# Mutations in a nanobody directed at a SnoaL-like protein

The surface covered by the binder lay on a SnoaL-like protein from Microbacteriaceae, and spanned a helical stretch near the N terminus, neighbouring strands and nearby loops. The target sequence may represent one domain of the protein. All structures and binding effects were computed, not measured, and could be mistaken.

Target sequence: MEYEQVRELLLQQWTYTGGPNESKASELYHDDVVLEFPQSDEWFQGKINQQGWRERYPAKLDFQPQEIRGSGDLWVAEGLLSYDGGEPLHYVKILEFRGDKVARETLYFADSFPAPQWRQPWAAKGPRPKRQHDLPEHVMGGN

Starting nanobody: DVQLVESGGGLVQPGGSLRLSCAASESISGIFLMAWYRQGPGEQRELVAVITSIGWTLYADSVKGRFTISRDNAKNMVYLLMSNLRPEDTAVYYCNRGNRGPWGQGTQVTVSS

Predicted structure:
């Protein structure tokens, strides 16, 4: 998989998630996809099965992707997620591809927390450095 | 909830151009995803174009190379520049922050000879 392909699949998923067109949000998955939620010790077998509970999700989701990186069949998406306009959670989505579709997805969530004061003297000041795309050298156009 | 008002539709000849506008009632600078959708007669609403706050875009295959989405966070505006219009582009066009309500009234685009 290439960066732009993964980005487009994820943008489609984010665009359609939580709406009446959940099948479009699931097009990135193989029919036999496995979704894992290690924090709750849950896993779901199959695209149709996961559509069933996602169509019934009891809150409005607002995704704010920040990073997509990886190569070959292994990719990681990171960002923020909020429920019903509440405080954002961090998420990490690990994607394992088979061909051009996702065969396995592992999802972690984490609460935000205040920066500890005791380590402030070591913390960098100002904006974070921008990350470059993880592309093969011959296809990189700049950034 | 942010309110979105679509405008700029009209009657246009095939091959013509239109620029649709989406005015937001609040700042859109913190809204990650803004999108245009359309619904033709007797059809389901379909995605046309997406733009994110970090500059990523996505287009439906049927409009790639002909339509351009843009956003102006300072003016709280999202735009859809439509070029080389075809009869099959005839639809009500909607702006939204993803595939979730509330939906506005939309703006009618009619492409007819």

Residues are numbered sequentially along each chain, not by an antibody scheme. The helical part of the site included target Leu11, Trp14, Thr15 and Tyr16, the strands included Asp62 to Ile68 and Leu80, and the loops included Thr17 to Pro20 and Pro88. Each step was made on, and compared with, the running best, initially the starting nanobody.

## Step 1. L33H

Binder Leu33, in CDR1, had no assignable contacts because the starting nanobody could not be placed reliably on the target. Here L33H lowered predicted binding. The histidine variant was not placed reliably either, so no structural reason could be given.

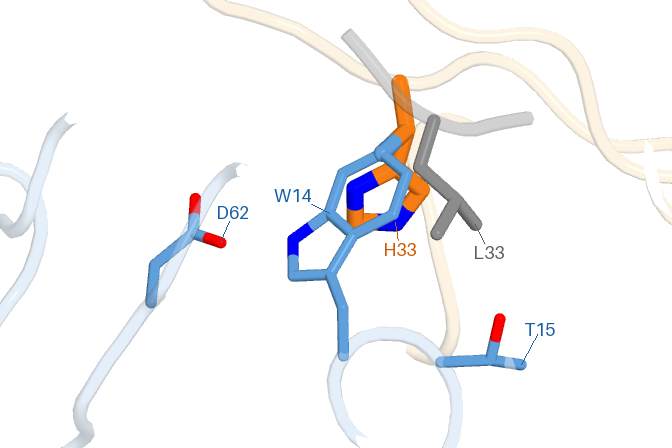
L33H near target Trp14, Thr15 and Asp62, with the old side chain in gray, the new one in orange and target residues in blue. The close-ups each come from a single predicted structure, whose polar contacts are dashed; the text follows the consensus of the predictions, so the two can differ.

## Step 2. R97Y/R100A

R97Y/R100A replaced two binder arginines in CDR3, neither with known partners. In our computational screen, the pair was predicted to weaken binding. The binding mode stayed unresolved. Losing positive charge may have been unfavourable against this acidic target, but the mutations were not tested separately.

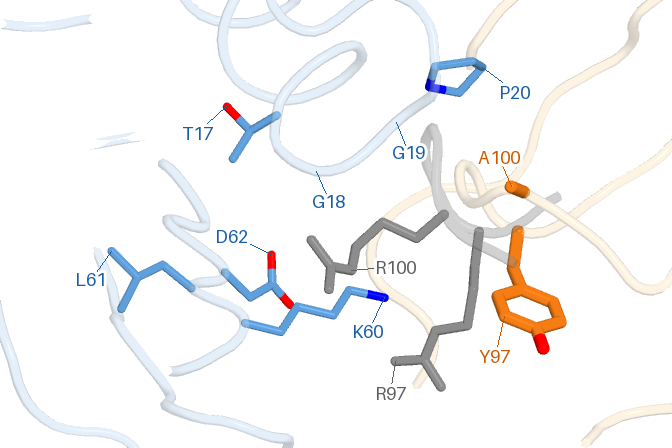
R97Y/R100A near target Gly19, Pro20, Lys60 and Asp62.

## Step 3. W56Y

W56Y put a smaller aromatic ring in place of binder Trp56 in CDR2, whose contacts were likewise undefined. With this mutation, the complex was expected to form less readily. No dependable pose emerged, and the lost ring surface was only a possible explanation.

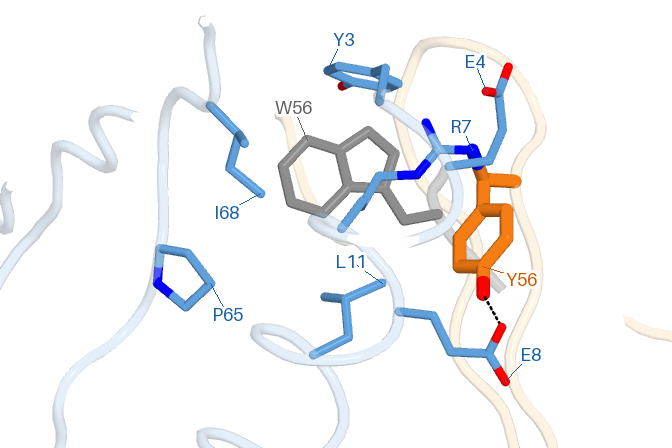
W56Y near target Arg7, Leu11, Pro65 and Ile68.

## Step 4. L33F/L58F/N99D

L33F/L58F/N99D changed one binder residue in each CDR, none with established contacts. The variant was predicted to be less able to bind the target. Its position remained uncertain, so the effects of the added rings and the negative charge could not be distinguished.

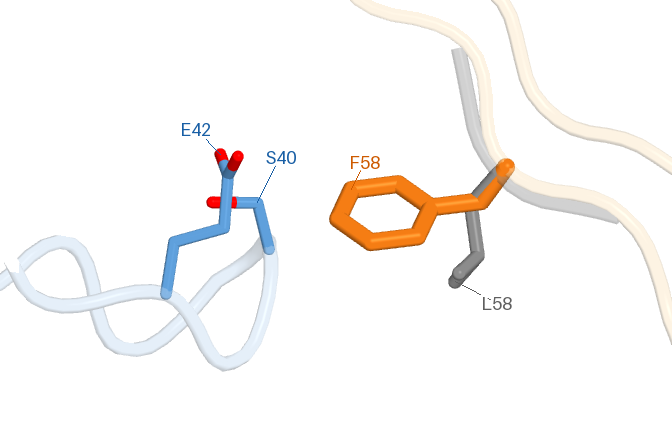
L58F near target Ser40 and Glu42, with the old binder laid onto the new pose.

## Step 5. V50T/T52Y

Binder Val50 and Thr52, both in CDR2, had no defined partners. Here V50T/T52Y raised predicted binding, and the variant became the running best.

A well-defined pose appeared. Binder Thr50 lay against target Thr15, while binder Tyr52 packed on target Leu11 and Pro65 and hydrogen-bonded to both the side chain and backbone of Thr15. A ring tipped with a hydroxyl plausibly suited this mixed nonpolar and polar patch between helix and strand, although neither mutation was made alone.

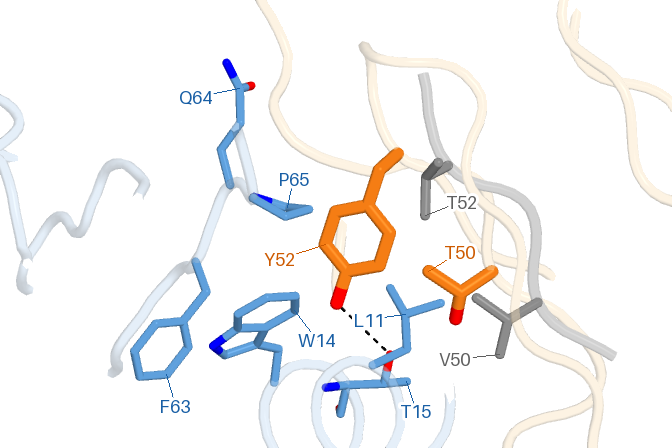
V50T/T52Y near target Leu11, Trp14, Thr15 and Pro65.

## Step 6. F32D/L33V/I54T

Binder Phe32, in CDR1, rested on target Asp62, Phe63, Gln64, Leu80 and Pro88. Binder Leu33 grazed target Phe63, and binder Ile54, in CDR2, leaned on target Pro65. In our screen, F32D/L33V/I54T was predicted to weaken binding greatly.

The pose was no longer reliable. All three mutations removed nonpolar surface, and an aspartate beside target Asp62 may have added repulsion.

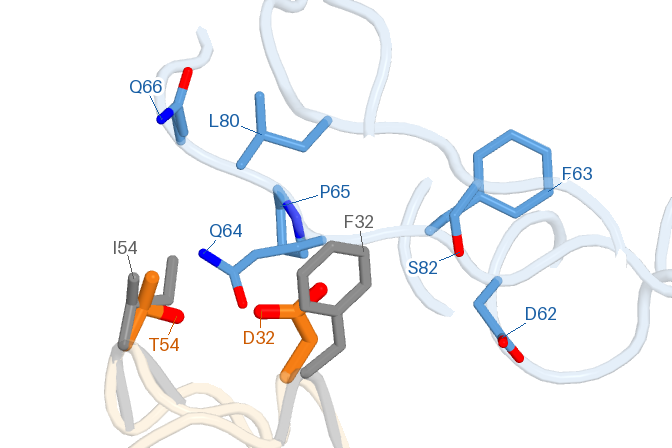
F32D/I54T near target Asp62, Gln64, Pro65 and Leu80, with the variant laid onto the earlier design's pose.

## Step 7. F32I/N99W

Binder Phe32 covered the same strand patch, and binder Asn99, in CDR3, touched target Pro20. With F32I/N99W, the complex was expected to form less readily. The variant could not be positioned with confidence. A branched isoleucine may have replaced the flat ring poorly, or tryptophan may have crowded the target loop.

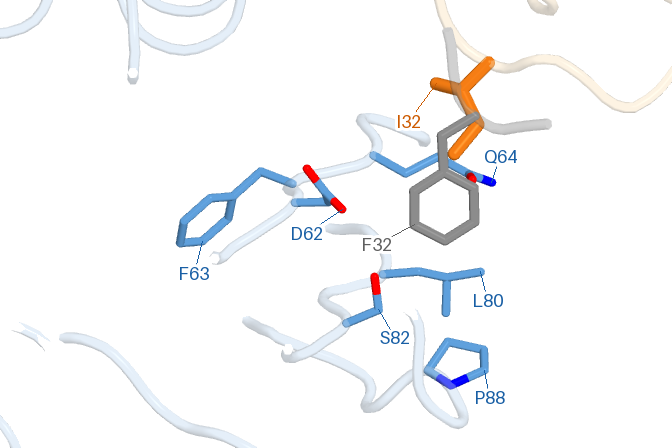
F32I near target Asp62, Phe63, Gln64, Leu80 and Pro88.

## Step 8. F32L/T50S/L58I

Besides binder Phe32 on the strands, this step altered binder Thr50, on target Thr15, and binder Leu58, in CDR2, on target Leu11, Gln12, Thr15 and Tyr16. The F32L/T50S/L58I variant was predicted to be far less able to bind. No clear binding mode remained, perhaps because packing on strand and helix was disturbed at once.

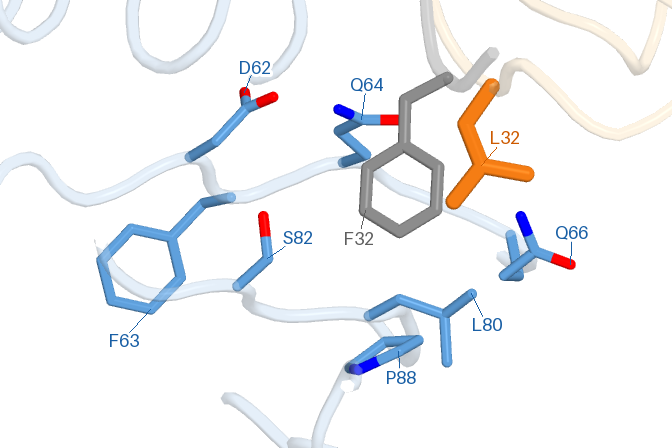
F32L near target Asp62, Gln64, Leu80 and Pro88.

## Step 9. L33R

Binder Leu33 made only glancing contact with target Phe63. Here L33R raised predicted binding, and it was carried forward.

Binder Arg33 formed a salt bridge with target Asp62, packed on Thr15 and hydrogen-bonded to the backbone of Trp14 and Thr15. Elsewhere, binder Trp56 gained contact with target Trp14, while binder Thr50 and Asn99 lost theirs with target Thr15 and Pro20. A long cationic side chain probably suited the carbonyls exposed at the end of the helix, which leucine could not bond to and the shorter histidine of step 1 may not have reached.

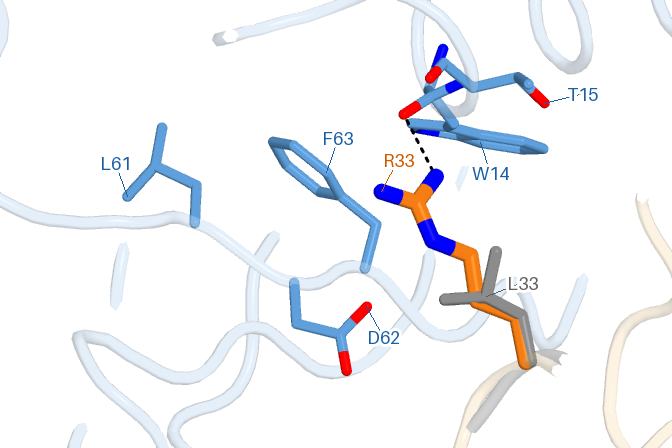
L33R near target Trp14, Thr15, Asp62 and Phe63.

## Step 10. R33K/L58W/N99T

Binder Arg33 linked the target helix to Asp62, binder Leu58 packed on target Leu11, Gln12 and Thr15, and binder Asn99 brushed target Lys60. In our screen, R33K/L58W/N99T was predicted to strengthen binding, and it became the running best.

Binder Lys33 lacked the salt bridge but hydrogen-bonded to the backbone of target Trp14, Thr15 and Thr17. The binder backbone at positions 32 and 33 now bonded to target Asp62. Binder Trp58 covered target Leu11, Thr15 and Tyr16, whereas binder Thr99 only skimmed target Gly18 to Pro20 and Lys60. Binder Tyr37 and Tyr52 gained contact with target Pro20 and Phe63, respectively, and binder Trp56 left target Trp14. Lysine's fit among the carbonyls and the broad tryptophan ring were both plausible contributors, but neither was isolated.

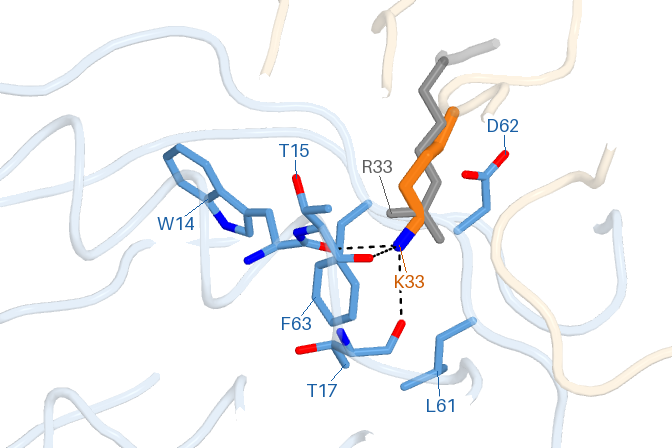
R33K near target Trp14, Thr15, Thr17 and Asp62.

## Step 11. F32Y/Y52F/I54D

Binder Phe32 held its strand patch, and binder Ile54 packed on target Gln64 and Pro65. Binder Tyr52 hydrogen-bonded to target Thr15 and touched Leu11, Trp14, Phe63 and Pro65. With F32Y/Y52F/I54D, the complex was expected to form much less readily.

Binder Tyr32 touched only target Gln64, and binder Asp54 had no persistent partner. Binder Phe52 stayed on target Leu11 and Trp14 but, lacking a hydroxyl, lost the bonds to Thr15. Contacts thinned at every mutated position, so any of them could have been responsible.

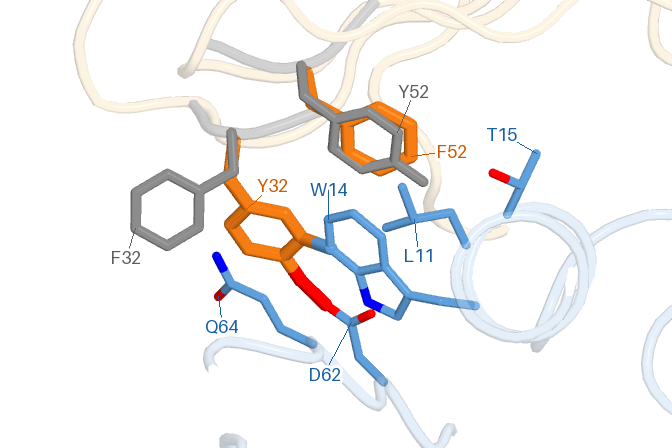
F32Y/Y52F near target Leu11, Trp14, Thr15 and Gln64, with the old binder laid onto the new pose.

## Step 12. F32L/T99P/R100Y

Binder Phe32 lay on the strands, and binder Thr99 skimmed the target loop. Binder Arg100 packed on target Gly19 and formed a salt bridge with Glu22. The F32L/T99P/R100Y variant was predicted to be far less able to bind. Its pose was indeterminate. Loss of the ring, loss of the charge pair and stiffening of CDR3 by proline were all possible causes.

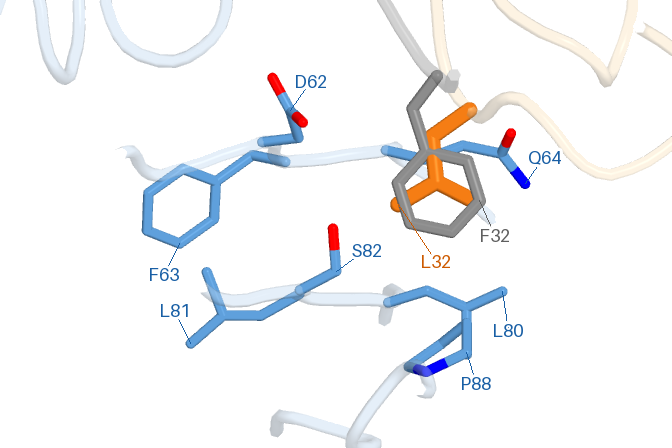
F32L near target Asp62, Phe63, Leu80 and Pro88.

## Step 13. I54L

Binder Ile54 packed on target Gln64 and Pro65. Here I54L raised predicted binding, and it was carried forward.

Binder Leu54 gave up target Pro65 but stayed on Gln64, to which its backbone now hydrogen-bonded. Binder Tyr52 also reached target Gln64, and binder Trp56 gained contact with target Gln66 and a hydrogen bond to the Pro65 backbone. Moving the side-chain branch away from the backbone probably let CDR2 settle against the strand while keeping its nonpolar bulk.

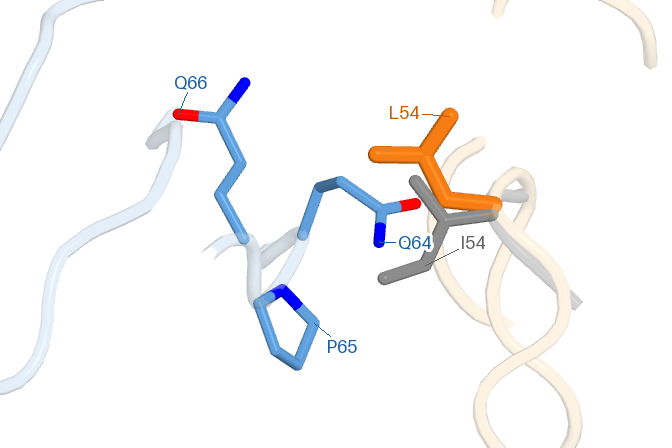
I54L near target Gln64, Pro65 and Gln66.

## Step 14. T50R

Binder Thr50 again rested on target Thr15 in the running best. In our screen, T50R was predicted to weaken binding greatly. No reliable pose was obtained, which suggested that a long, charged side chain could not be accommodated so close to the helix.

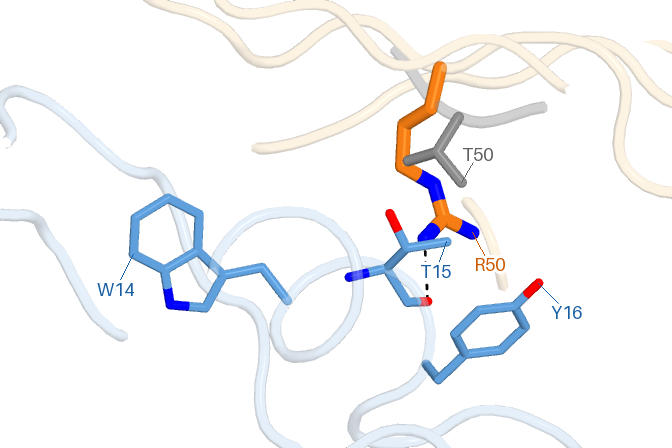
T50R near target Trp14, Thr15 and Tyr16.

## Step 15. S53T/W56F

Binder Ser53, in CDR2, hydrogen-bonded to target Gln64 through both side chain and backbone. Binder Trp56 packed on target Arg7, Leu11, Pro65, Gln66 and Ile68 and bonded to the Pro65 backbone. With S53T/W56F, the complex was expected to form less readily.

Binder Thr53 kept only its backbone bond. Binder Phe56 lost target Arg7, Ile68 and the hydrogen bond, although binder Trp58 gained target Gln12. Together with step 3, this suggested that tryptophan's larger ring and NH group mattered, but S53T may have shared the cost.

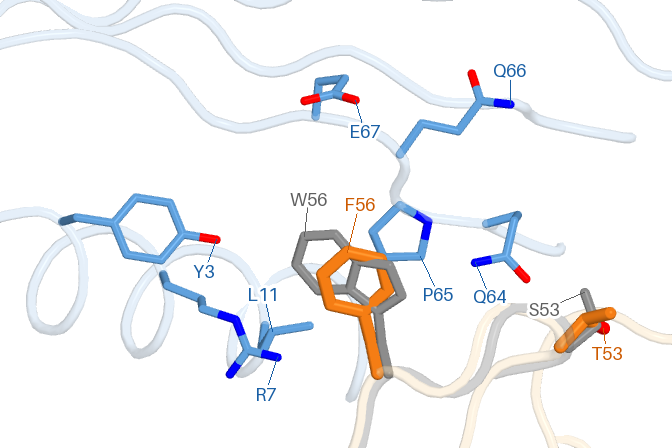
S53T/W56F near target Arg7, Leu11, Gln64, Pro65 and Gln66.

## Step 16. F32L

Binder Phe32 packed on target Asp62, Phe63, Gln64, Leu80 and Pro88, with its backbone bonded to Asp62. The F32L variant was predicted to be far less able to bind.

Binder Leu32 kept all of these contacts except Pro88. That small difference did not fully explain so large an effect, though the flat ring may have fitted the patch more closely. F32L could therefore have accounted for much of the predicted loss in steps 8 and 12.

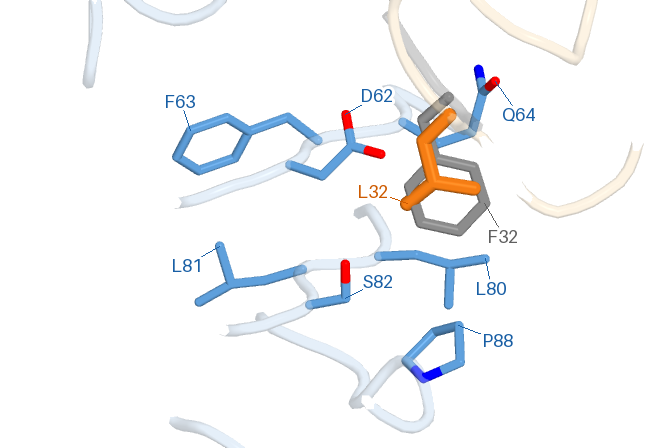
F32L near target Asp62, Phe63, Gln64, Leu80 and Pro88.

## Step 17. T50Q/W58K

Binder Thr50 touched target Thr15, and binder Trp58 covered target Leu11, Thr15 and Tyr16. Here T50Q/W58K sharply lowered predicted binding. The variant had no settled position on the target. Glutamine may have been too long, as arginine seemed to be, and lysine probably covered the helix poorly, but their effects were not separated.

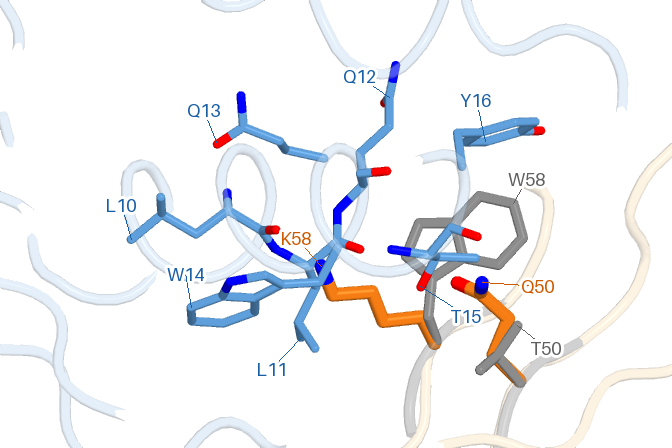
T50Q/W58K near target Leu11, Thr15 and Tyr16, with the variant laid onto the earlier design's pose.

## The final design and what the target favoured

The best design overall came from step 13 and carried L33K/V50T/T52Y/I54L/L58W/N99T relative to the start. It was predicted to bind far better than the starting nanobody, with a confidently modelled interface.

Final nanobody: DVQLVESGGGLVQPGGSLRLSCAASESISGIFKMAWYRQGPGEQRELVATIYSLGWTWYADSVKGRFTISRDNAKNMVYLLMSNLRPEDTAVYYCNRGTRGPWGQGTQVTVSS

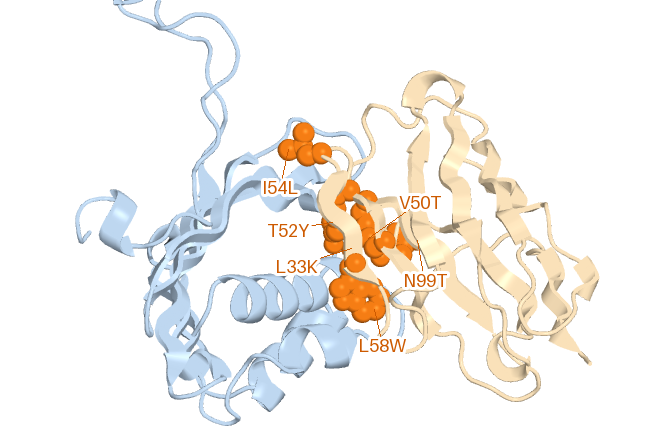
The whole final complex, with the target in pale blue, the binder in pale orange and side chains that differ from the start as orange spheres.

The predictions favoured a binder that joined the target helix around Thr15 to the strand from Asp62 to Gln66. Phenylalanine at binder position 32 suited the patch reaching target Leu80 and Pro88, and lysine or arginine at 33 suited the backbone carbonyls at the helix end. In CDR2, the favoured combination was a compact threonine at 50, tyrosine at 52 bonding to target Thr15, serine at 53 and leucine at 54 against target Gln64, and tryptophans at 56 and 58 around target Leu11.

Binder Arg97, Arg100 and framework Lys64 paired with target Asp62, Glu22 and Glu8, respectively. Binder framework residues Tyr37 and Trp103 packed on target Pro20, and Leu47 on target Thr15 and Tyr16. None of these supporting positions was mutated alone.

The clearest things to avoid, according to the predictions, were leucine in place of the ring at binder position 32 and a long, charged side chain at 50. Smaller rings at 56 also fared worse. Polar or acidic residues at 54, removal of the hydroxyl at 52 and loss of the CDR3 arginines were disfavoured too, though only in combination with other mutations.